Reading the interface of a minibinder against VapC ribonuclease R02377

The target is VapC ribonuclease R02377 from Rhizobium meliloti. Its site is a mostly helical surface where leucines and phenylalanines lie among acidic and other polar side chains.

Target sequence: MSFVDGSVIVAILNEEPGFEELEKRLSDADGKLCVSPLVRFEAVAALTRLRIIATKGKADRSDLIGEARELVDSFIQALSASEVTIDSHTGVRALDAMARYGKVAGHPAALNLGDCFAYAAAKESGLTLIYKGNDFSQTDLG

Starting binder, 65 residues: MTEREREIARELTERAERLSKHMSVRETAEELFSYIRRVVSDPKIPMRFRLLVLRVLFRELLKRN

This is the structural model for those sequences.
């Protein structure tokens, strides 16, 4: 079973360099794919921001968010992915990740908020973490 | 990318162009999402084709804004 970081969703949809390899990893993954509510949130926010830039701020933001939500929902359906819960235990593990690998801790991995929760979700269930580029390469999940 | 995948991408692009001649950007997006939902929910369609359809949709949404 594998946990999919939100950077993967954005990289594939936006056809960023290396997205073909990410698609192959998703197709070749053993077992179920998983996301979290935070992955969903961050993907929607990133796709909305890309469209705000493309429309030079002139498009209706509520429409852009709604379309990004449908796009991310459709992407998750295309993966047949399940959604894992974020609860207080996940929060404690995300704080541990921040202390160990976080940007605020000065660690080279420089994990931000979303990274710490992706790390925590993967660690909590013993999952493989699927991520873009080198986002987690300097952690024990890399 | 296979020739079938390129054909799907071309068909979606042409559909978006036809719809946009007579519809707003919002209405065109709504019609494209309606079409896409049937594809992405079908387990008989390989994942890479389901993802391709979504990549083409986002590409069209970026172009039309």
């Amino acid at each position: 079973m594998s946990f999919v970081d939100g950077s993967v969703i954005v990289a594939i949809l936006n056809e960023e360099p290396g997205f073909e390899e990410l698609e192959k990893r998703l197709s070749d993954a053993d077992g179920k794919l998983c996301v979290s509510p935070l992955v969903r949130f961050e993907a929607v926010a990133a796709l909305t921001r890309l469209r705000i830039i493309a429309t030079k701020g002139k498009a209706d933001r509520s429409d852009l968010i709604g379309e990004a939500r449908e796009l991310v929902d459709s992407f998750i359906q295309a993966l047949s992915a399940s959604e894992v819960t974020i609860d207080s235990h996940t929060g404690v593990r995300a704080l541990d990740a921040m202390a160990r690998y976080g940007k605020v801790a000065g660690h080279p991995a420089a994990l931000n908020l979303g990274d710490c929760f992706a790390y925590a979700a993967a660690k909590e269930s013993g999952l493989t973490l699927i991520y873009k580029g080198n986002d987690f390469s300097q952690t024990d999940l890399g | 990318m296979t020739e079938r995948e390129r054909e799907i991408a071309r068909e979606l692009t042409e559909r978006a162009e036809r719809l946009s001649k007579h519809m707003s950007v919002r209405e065109t997006a709504e019609e494209l999402f309606s079409y896409i939902r049937r594809v992405v929910s079908d387990p008989k369609i390989p994942m890479r084709f389901r993802l391709l359809v979504l990549r083409v949709l986002f590409r069209e949404l970026l172009k039309r804004n």

Every structure and outcome here comes from computational prediction, and none has been confirmed by experiment.

At the start, the binder's second helix lays Phe33 against target Glu67, Glu70 and Leu71. Its third helix supplies nonpolar contacts through Met47, Leu51, Leu54 and Phe58, while its Arg55 and Arg59 pair with target Glu15. Each variant applies swaps to the current lead, the best binder so far, and is judged against it.

What does Arg26His + Ile36Val + Arg50Lys do to the starting design?

Result: It ranks higher and becomes the current lead. Position 26 loses its salt bridge to target Asp63, Val36 grazes target Ser74, and Lys50 stays against target Ala78 without arginine's backbone hydrogen bond. These contacts do not explain the gain, and no single swap can claim it.

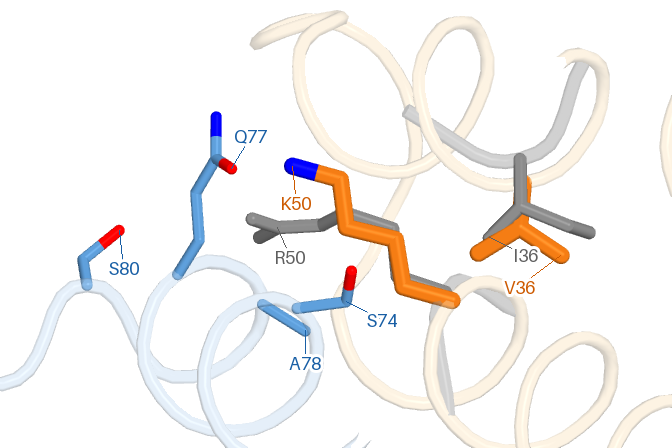
Arg50Lys and Ile36Val, with old side chains in gray, new ones in orange, and target Ser74, Gln77 and Ala78 in blue. Dashes in these pictures mark polar contacts in a single prediction; only those that persist from model to model count as bonds in the text.

How does Val36Met + Leu51His + Leu61Gln fare?

Result: Predicted affinity decreases slightly, so the lead stands. Met36 reaches target Glu70 and Ser74, His51 adds hydrogen bonds to target Glu23 and the Phe75 backbone, and Gln61 adds one to target Arg51. However, binder Arg55 loses its salt bridge to target Glu23, and binder Phe33 leaves target Glu67 and Leu71. The new bonds may not repay those losses.

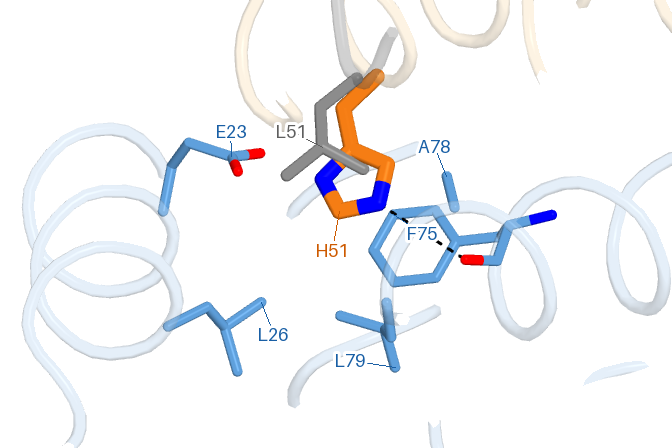
Leu51His among target Glu23, Phe75 and Leu79.

What about two isoleucines, Phe33Ile + Leu61Ile?

Result: This variant ranks lower and is dropped. Ile33 keeps none of the ring's contacts with target Glu67, Glu70 and Leu71, while Ile61 retains target Arg51 but loses Leu71. Isoleucine may be too short at 33, though this pair cannot separate the two effects.

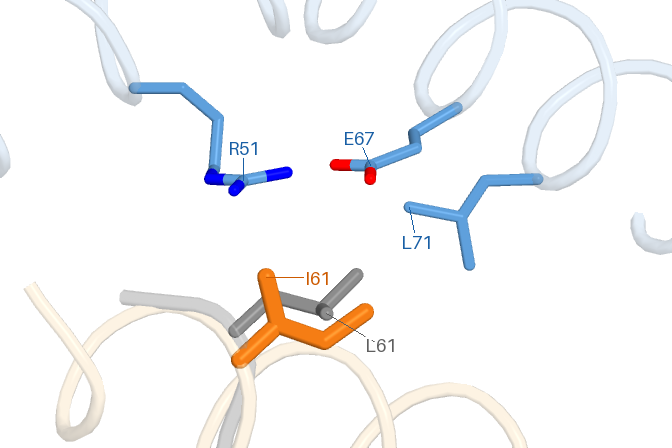
Leu61Ile near target Arg51, Glu67 and Leu71.

What happens with Arg48Leu, in the third helix?

Result: The swap is predicted to be slightly beneficial and is kept. Arginine only brushes target Ser27, whereas leucine settles against both Ser27 and Glu23. Elsewhere, binder Glu5 gains a salt bridge to target Lys24. Closer packing is a plausible reason, since even polar residues offer carbon atoms for a leucine to cover.

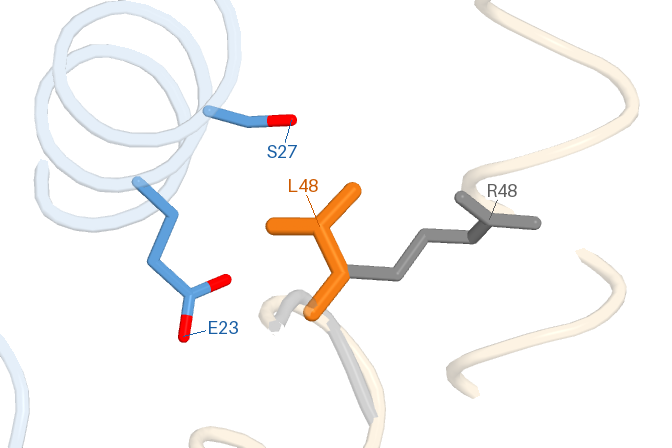
Arg48Leu beside target Glu23 and Ser27.

Does adding a hydroxyl through Phe58Tyr matter?

Result: The ranking is about the same, and the lead is unchanged. Tyrosine keeps most of the ring's neighbours and hydrogen-bonds to target Asn14. Binder Leu61 and Leu62 both lose contact with target Arg51, which may offset that bond.

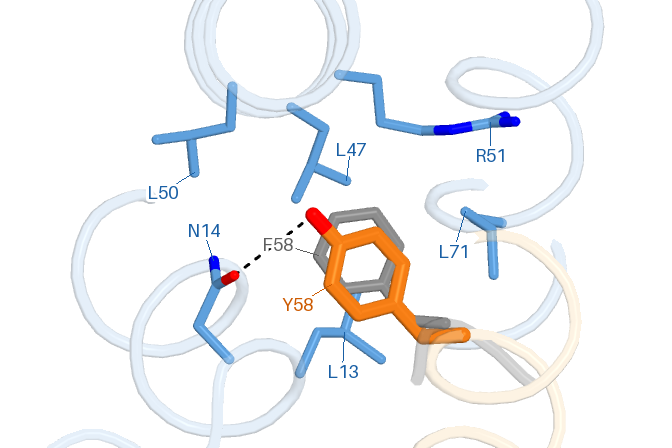
Phe58Tyr amid target Leu13, Asn14, Arg51 and Leu71.

And the combination Arg37Gln + Phe58Tyr?

Result: Predicted affinity increases, and both swaps enter the lead. Position 37 trades a salt bridge with target Glu70 for a hydrogen bond to target Gln77. Tyr58 again bonds to target Asn14, and binder His26 now engages target Asp63 and Glu67. Since tyrosine alone is neutral, the change at 37 seems to matter, by itself or in partnership.

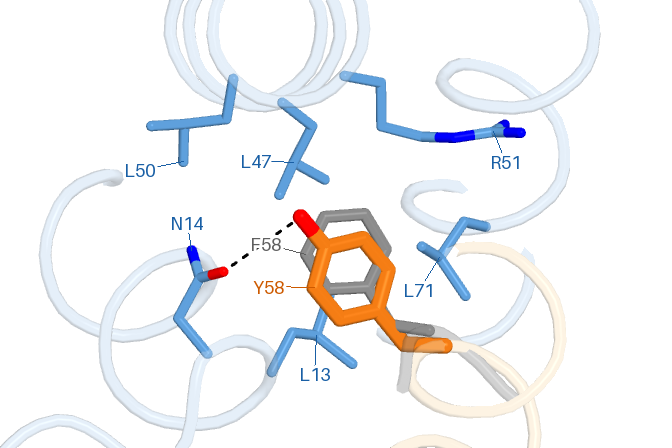
Phe58Tyr with target Leu13, Asn14, Leu47 and Leu71.

What follows from shortening that glutamine with Gln37Ser?

Result: The swap is predicted to be neutral, so Gln37 stays. Serine loses the bond to target Gln77 and finds no lasting partner. That bond therefore looks dispensable, and the previous gain may owe more to removing arginine.

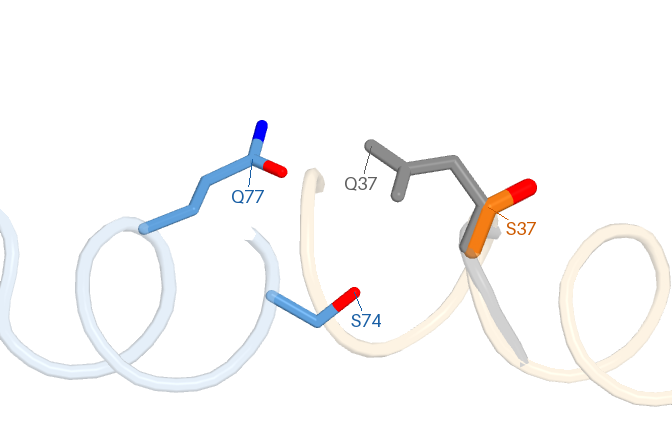
Gln37Ser opposite target Ser74 and Gln77.

Where does Leu54Ile + Asn65Ser rank?

Result: It is roughly level with the lead and is not adopted. Ile54 keeps target Ser74 but loses Phe75, while Ser65, at the binder's tail, gains a hydrogen bond to target Arg51. The losses and gains may cancel.

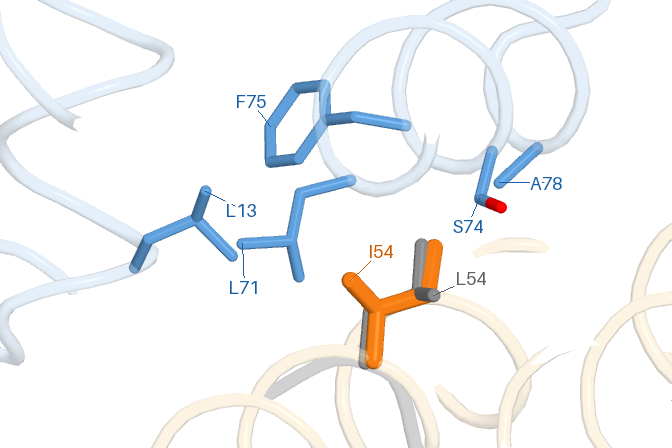
Leu54Ile near target Leu71, Ser74 and Phe75.

What is the effect of Glu30Met, in the second helix?

Result: The variant is superior by the score and takes over as the current lead. Binder Glu30 sits close to target Glu70, negative beside negative, whereas methionine rests against that same residue. The swap probably helps by replacing repulsion with packing from a flexible, uncharged side chain.

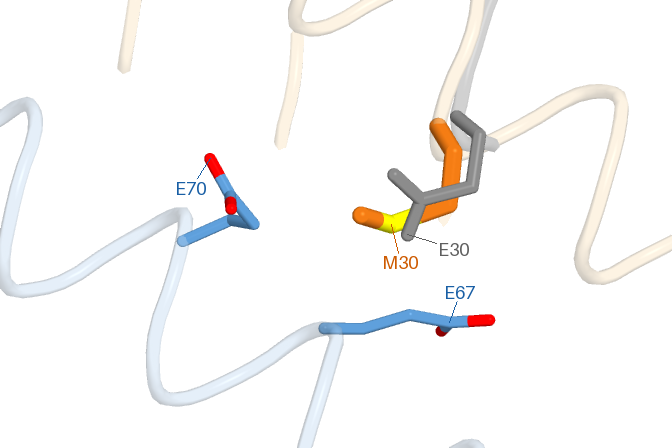
Glu30Met facing target Glu67 and Glu70.

How does Phe33Asn + Met47Leu + Asn65Glu compare?

Result: It ranks far lower and is discarded. Asn33 loses all of the ring's packing, Leu47 exchanges target Ser27 for Ala78, and Glu65 gives up a hydrogen bond that the lead's Asn65 now makes to target Arg51. Both variants that remove Phe33 suffer, which suggests the ring matters, although neither isolates it.

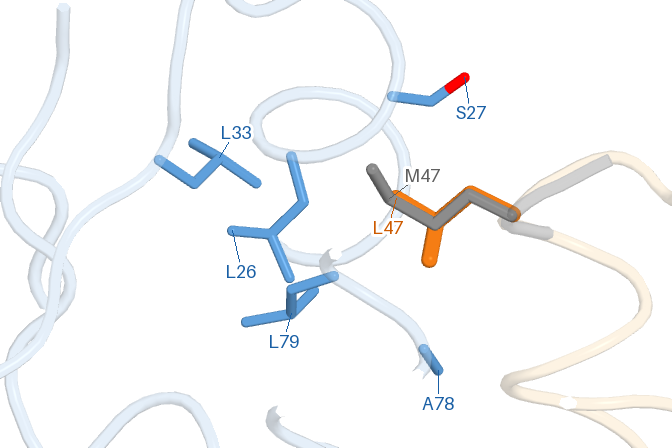
Met47Leu among target Leu26, Ser27, Ala78 and Leu79.

What comes of Ala29Tyr + Val40His + Asn65Lys?

Result: Predicted affinity decreases, and the lead holds. Tyr29 touches target Glu67, as alanine already does, and His40 adds a hydrogen bond to the backbone of target Ser74. Lys65 loses the bond to target Arg51, and binder Arg64 comes near that same positive charge. Added bulk or repulsion could be responsible.

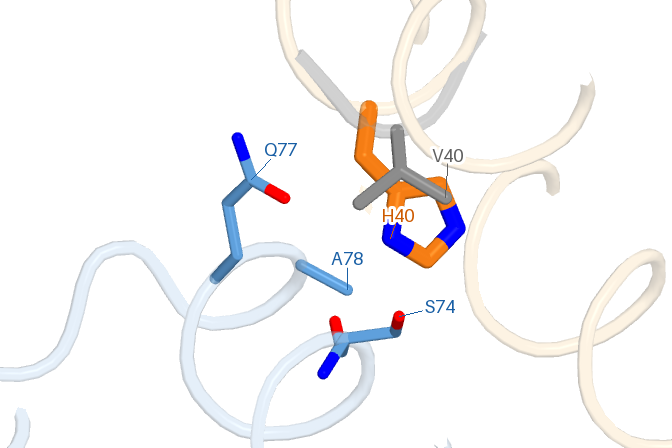
Val40His beside target Ser74, Gln77 and Ala78.

What if the only swap is Ala29Arg?

Result: It is predicted to be deleterious, so alanine remains. Arginine forms a salt bridge with target Glu67 but also approaches target Arg51, and binder His26 loses its hydrogen bond to Glu67. The new charge pair appears to cost more in its surroundings than it earns.

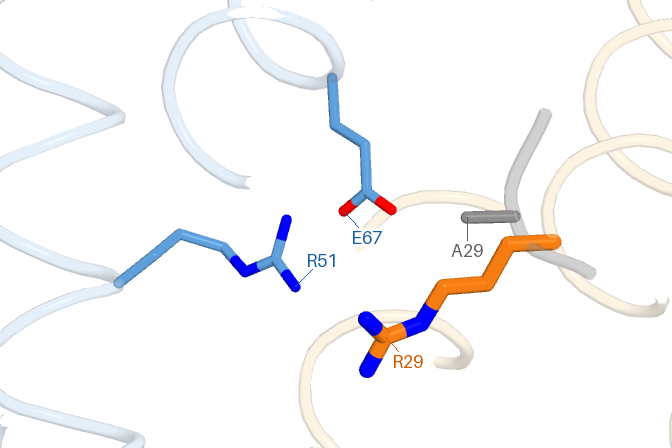
Ala29Arg with target Arg51 and Glu67.

Does His26Asn shift the ranking?

Result: It makes little difference, and His26 is retained. Like histidine, asparagine lies against target Asp63 and hydrogen-bonds to target Glu67, so either polar side chain seems able to fill this role.

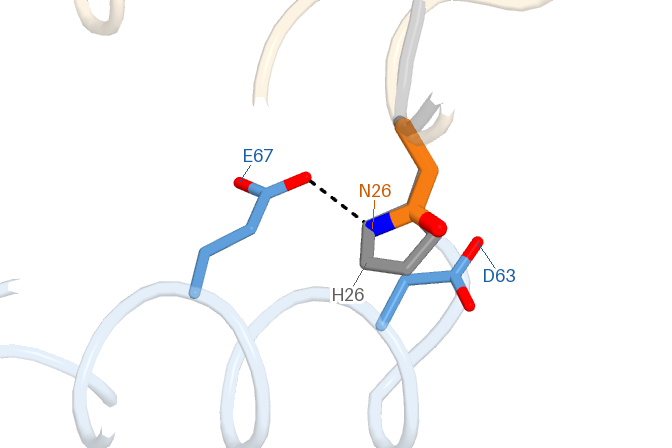
His26Asn next to target Asp63 and Glu67.

How does Leu61Ile behave on its own?

Result: Predicted affinity is essentially unchanged, and Leu61 stays. Both side chains only skim target Arg51. This points toward Phe33Ile as the cause of the earlier decline, though the lead has changed since then.

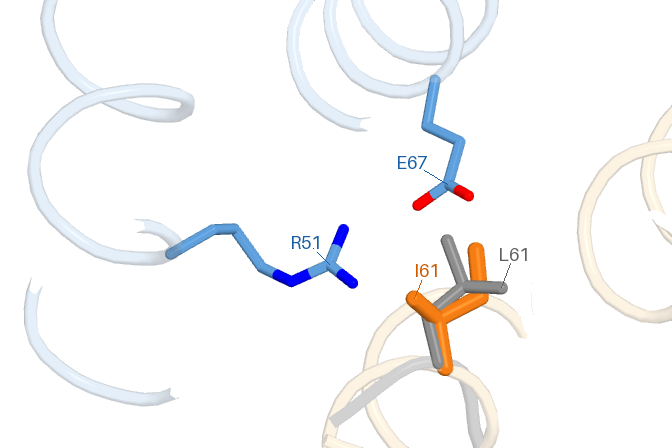
Leu61Ile alongside target Arg51 and Glu67.

And Val40His on its own?

Result: The variant is inferior by the score and is set aside. Valine fits against target Ser74, Gln77 and Ala78. Histidine gains a backbone hydrogen bond to Ser74 but loses Ala78, suggesting that this spot suits a compact nonpolar group. The same swap may account for some of the decline in the earlier triple variant.

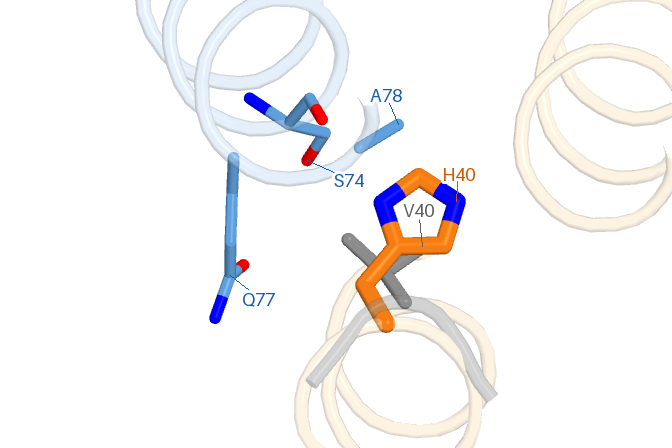
Val40His facing target Ser74, Gln77 and Ala78.

What does Arg59His do in the third helix?

Result: It ranks about even, so the lead keeps Arg59. A salt bridge to target Glu15 gives way to a hydrogen bond with the backbone of target Leu13, apparently a fair trade.

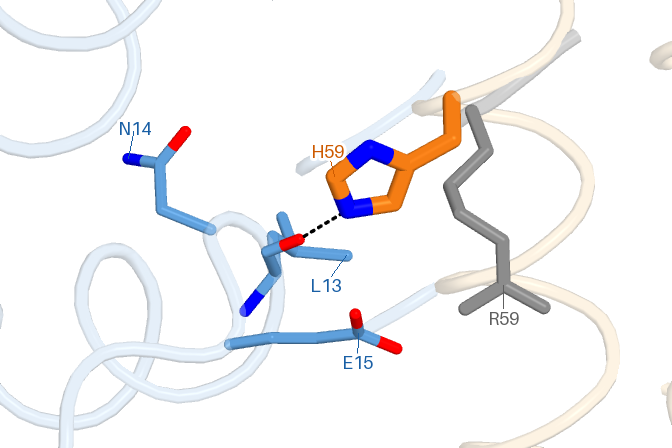
Arg59His near target Leu13, Asn14 and Glu15.

The best design overall carries Arg26His + Glu30Met + Ile36Val + Arg37Gln + Arg48Leu + Arg50Lys + Phe58Tyr. It ranks far higher than the start, and its interface is predicted with confidence.

Final sequence: MTEREREIARELTERAERLSKHMSVHETAMELFSYVQRVVSDPKIPMLFKLLVLRVLYRELLKRN

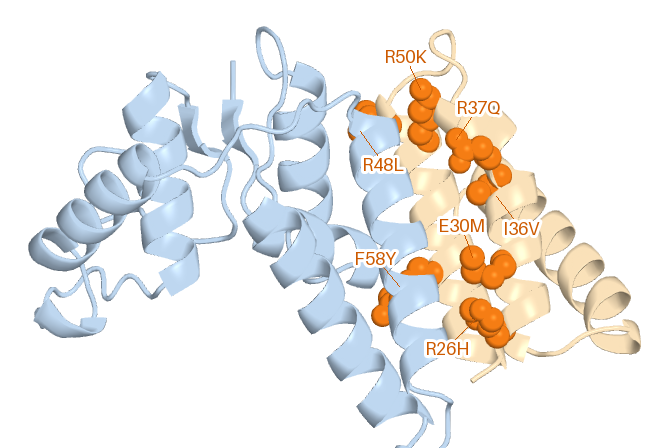
The final complex, with the target in pale blue, the binder in pale orange, and side chains that differ from the start as orange spheres.

On the binder's second helix, the predictions favor uncharged packing against the target's acidic stretch: methionine at 30 beside target Glu70, a small alanine at 29, and probably an aromatic ring at 33. Further along, they prefer compact valine at 40. Position 26 accepts histidine or asparagine, and 37 accepts glutamine or serine.

On the third helix, the favored design covers target Leu26, Phe75 and Leu79 with binder Met47, Leu51 and Leu54, with a slight benefit from leucine at 48. It keeps an aromatic ring at 58 against target Leu13 and Leu71. Binder Arg55, never varied here, pairs with target Glu15 and Glu23.

The predictions argue against glutamate at 30, arginine at 29, histidine at 40 and, less directly, losing the ring at 33. They give little reason to add a hydrogen bond or salt bridge that disturbs existing packing or brings like charges together.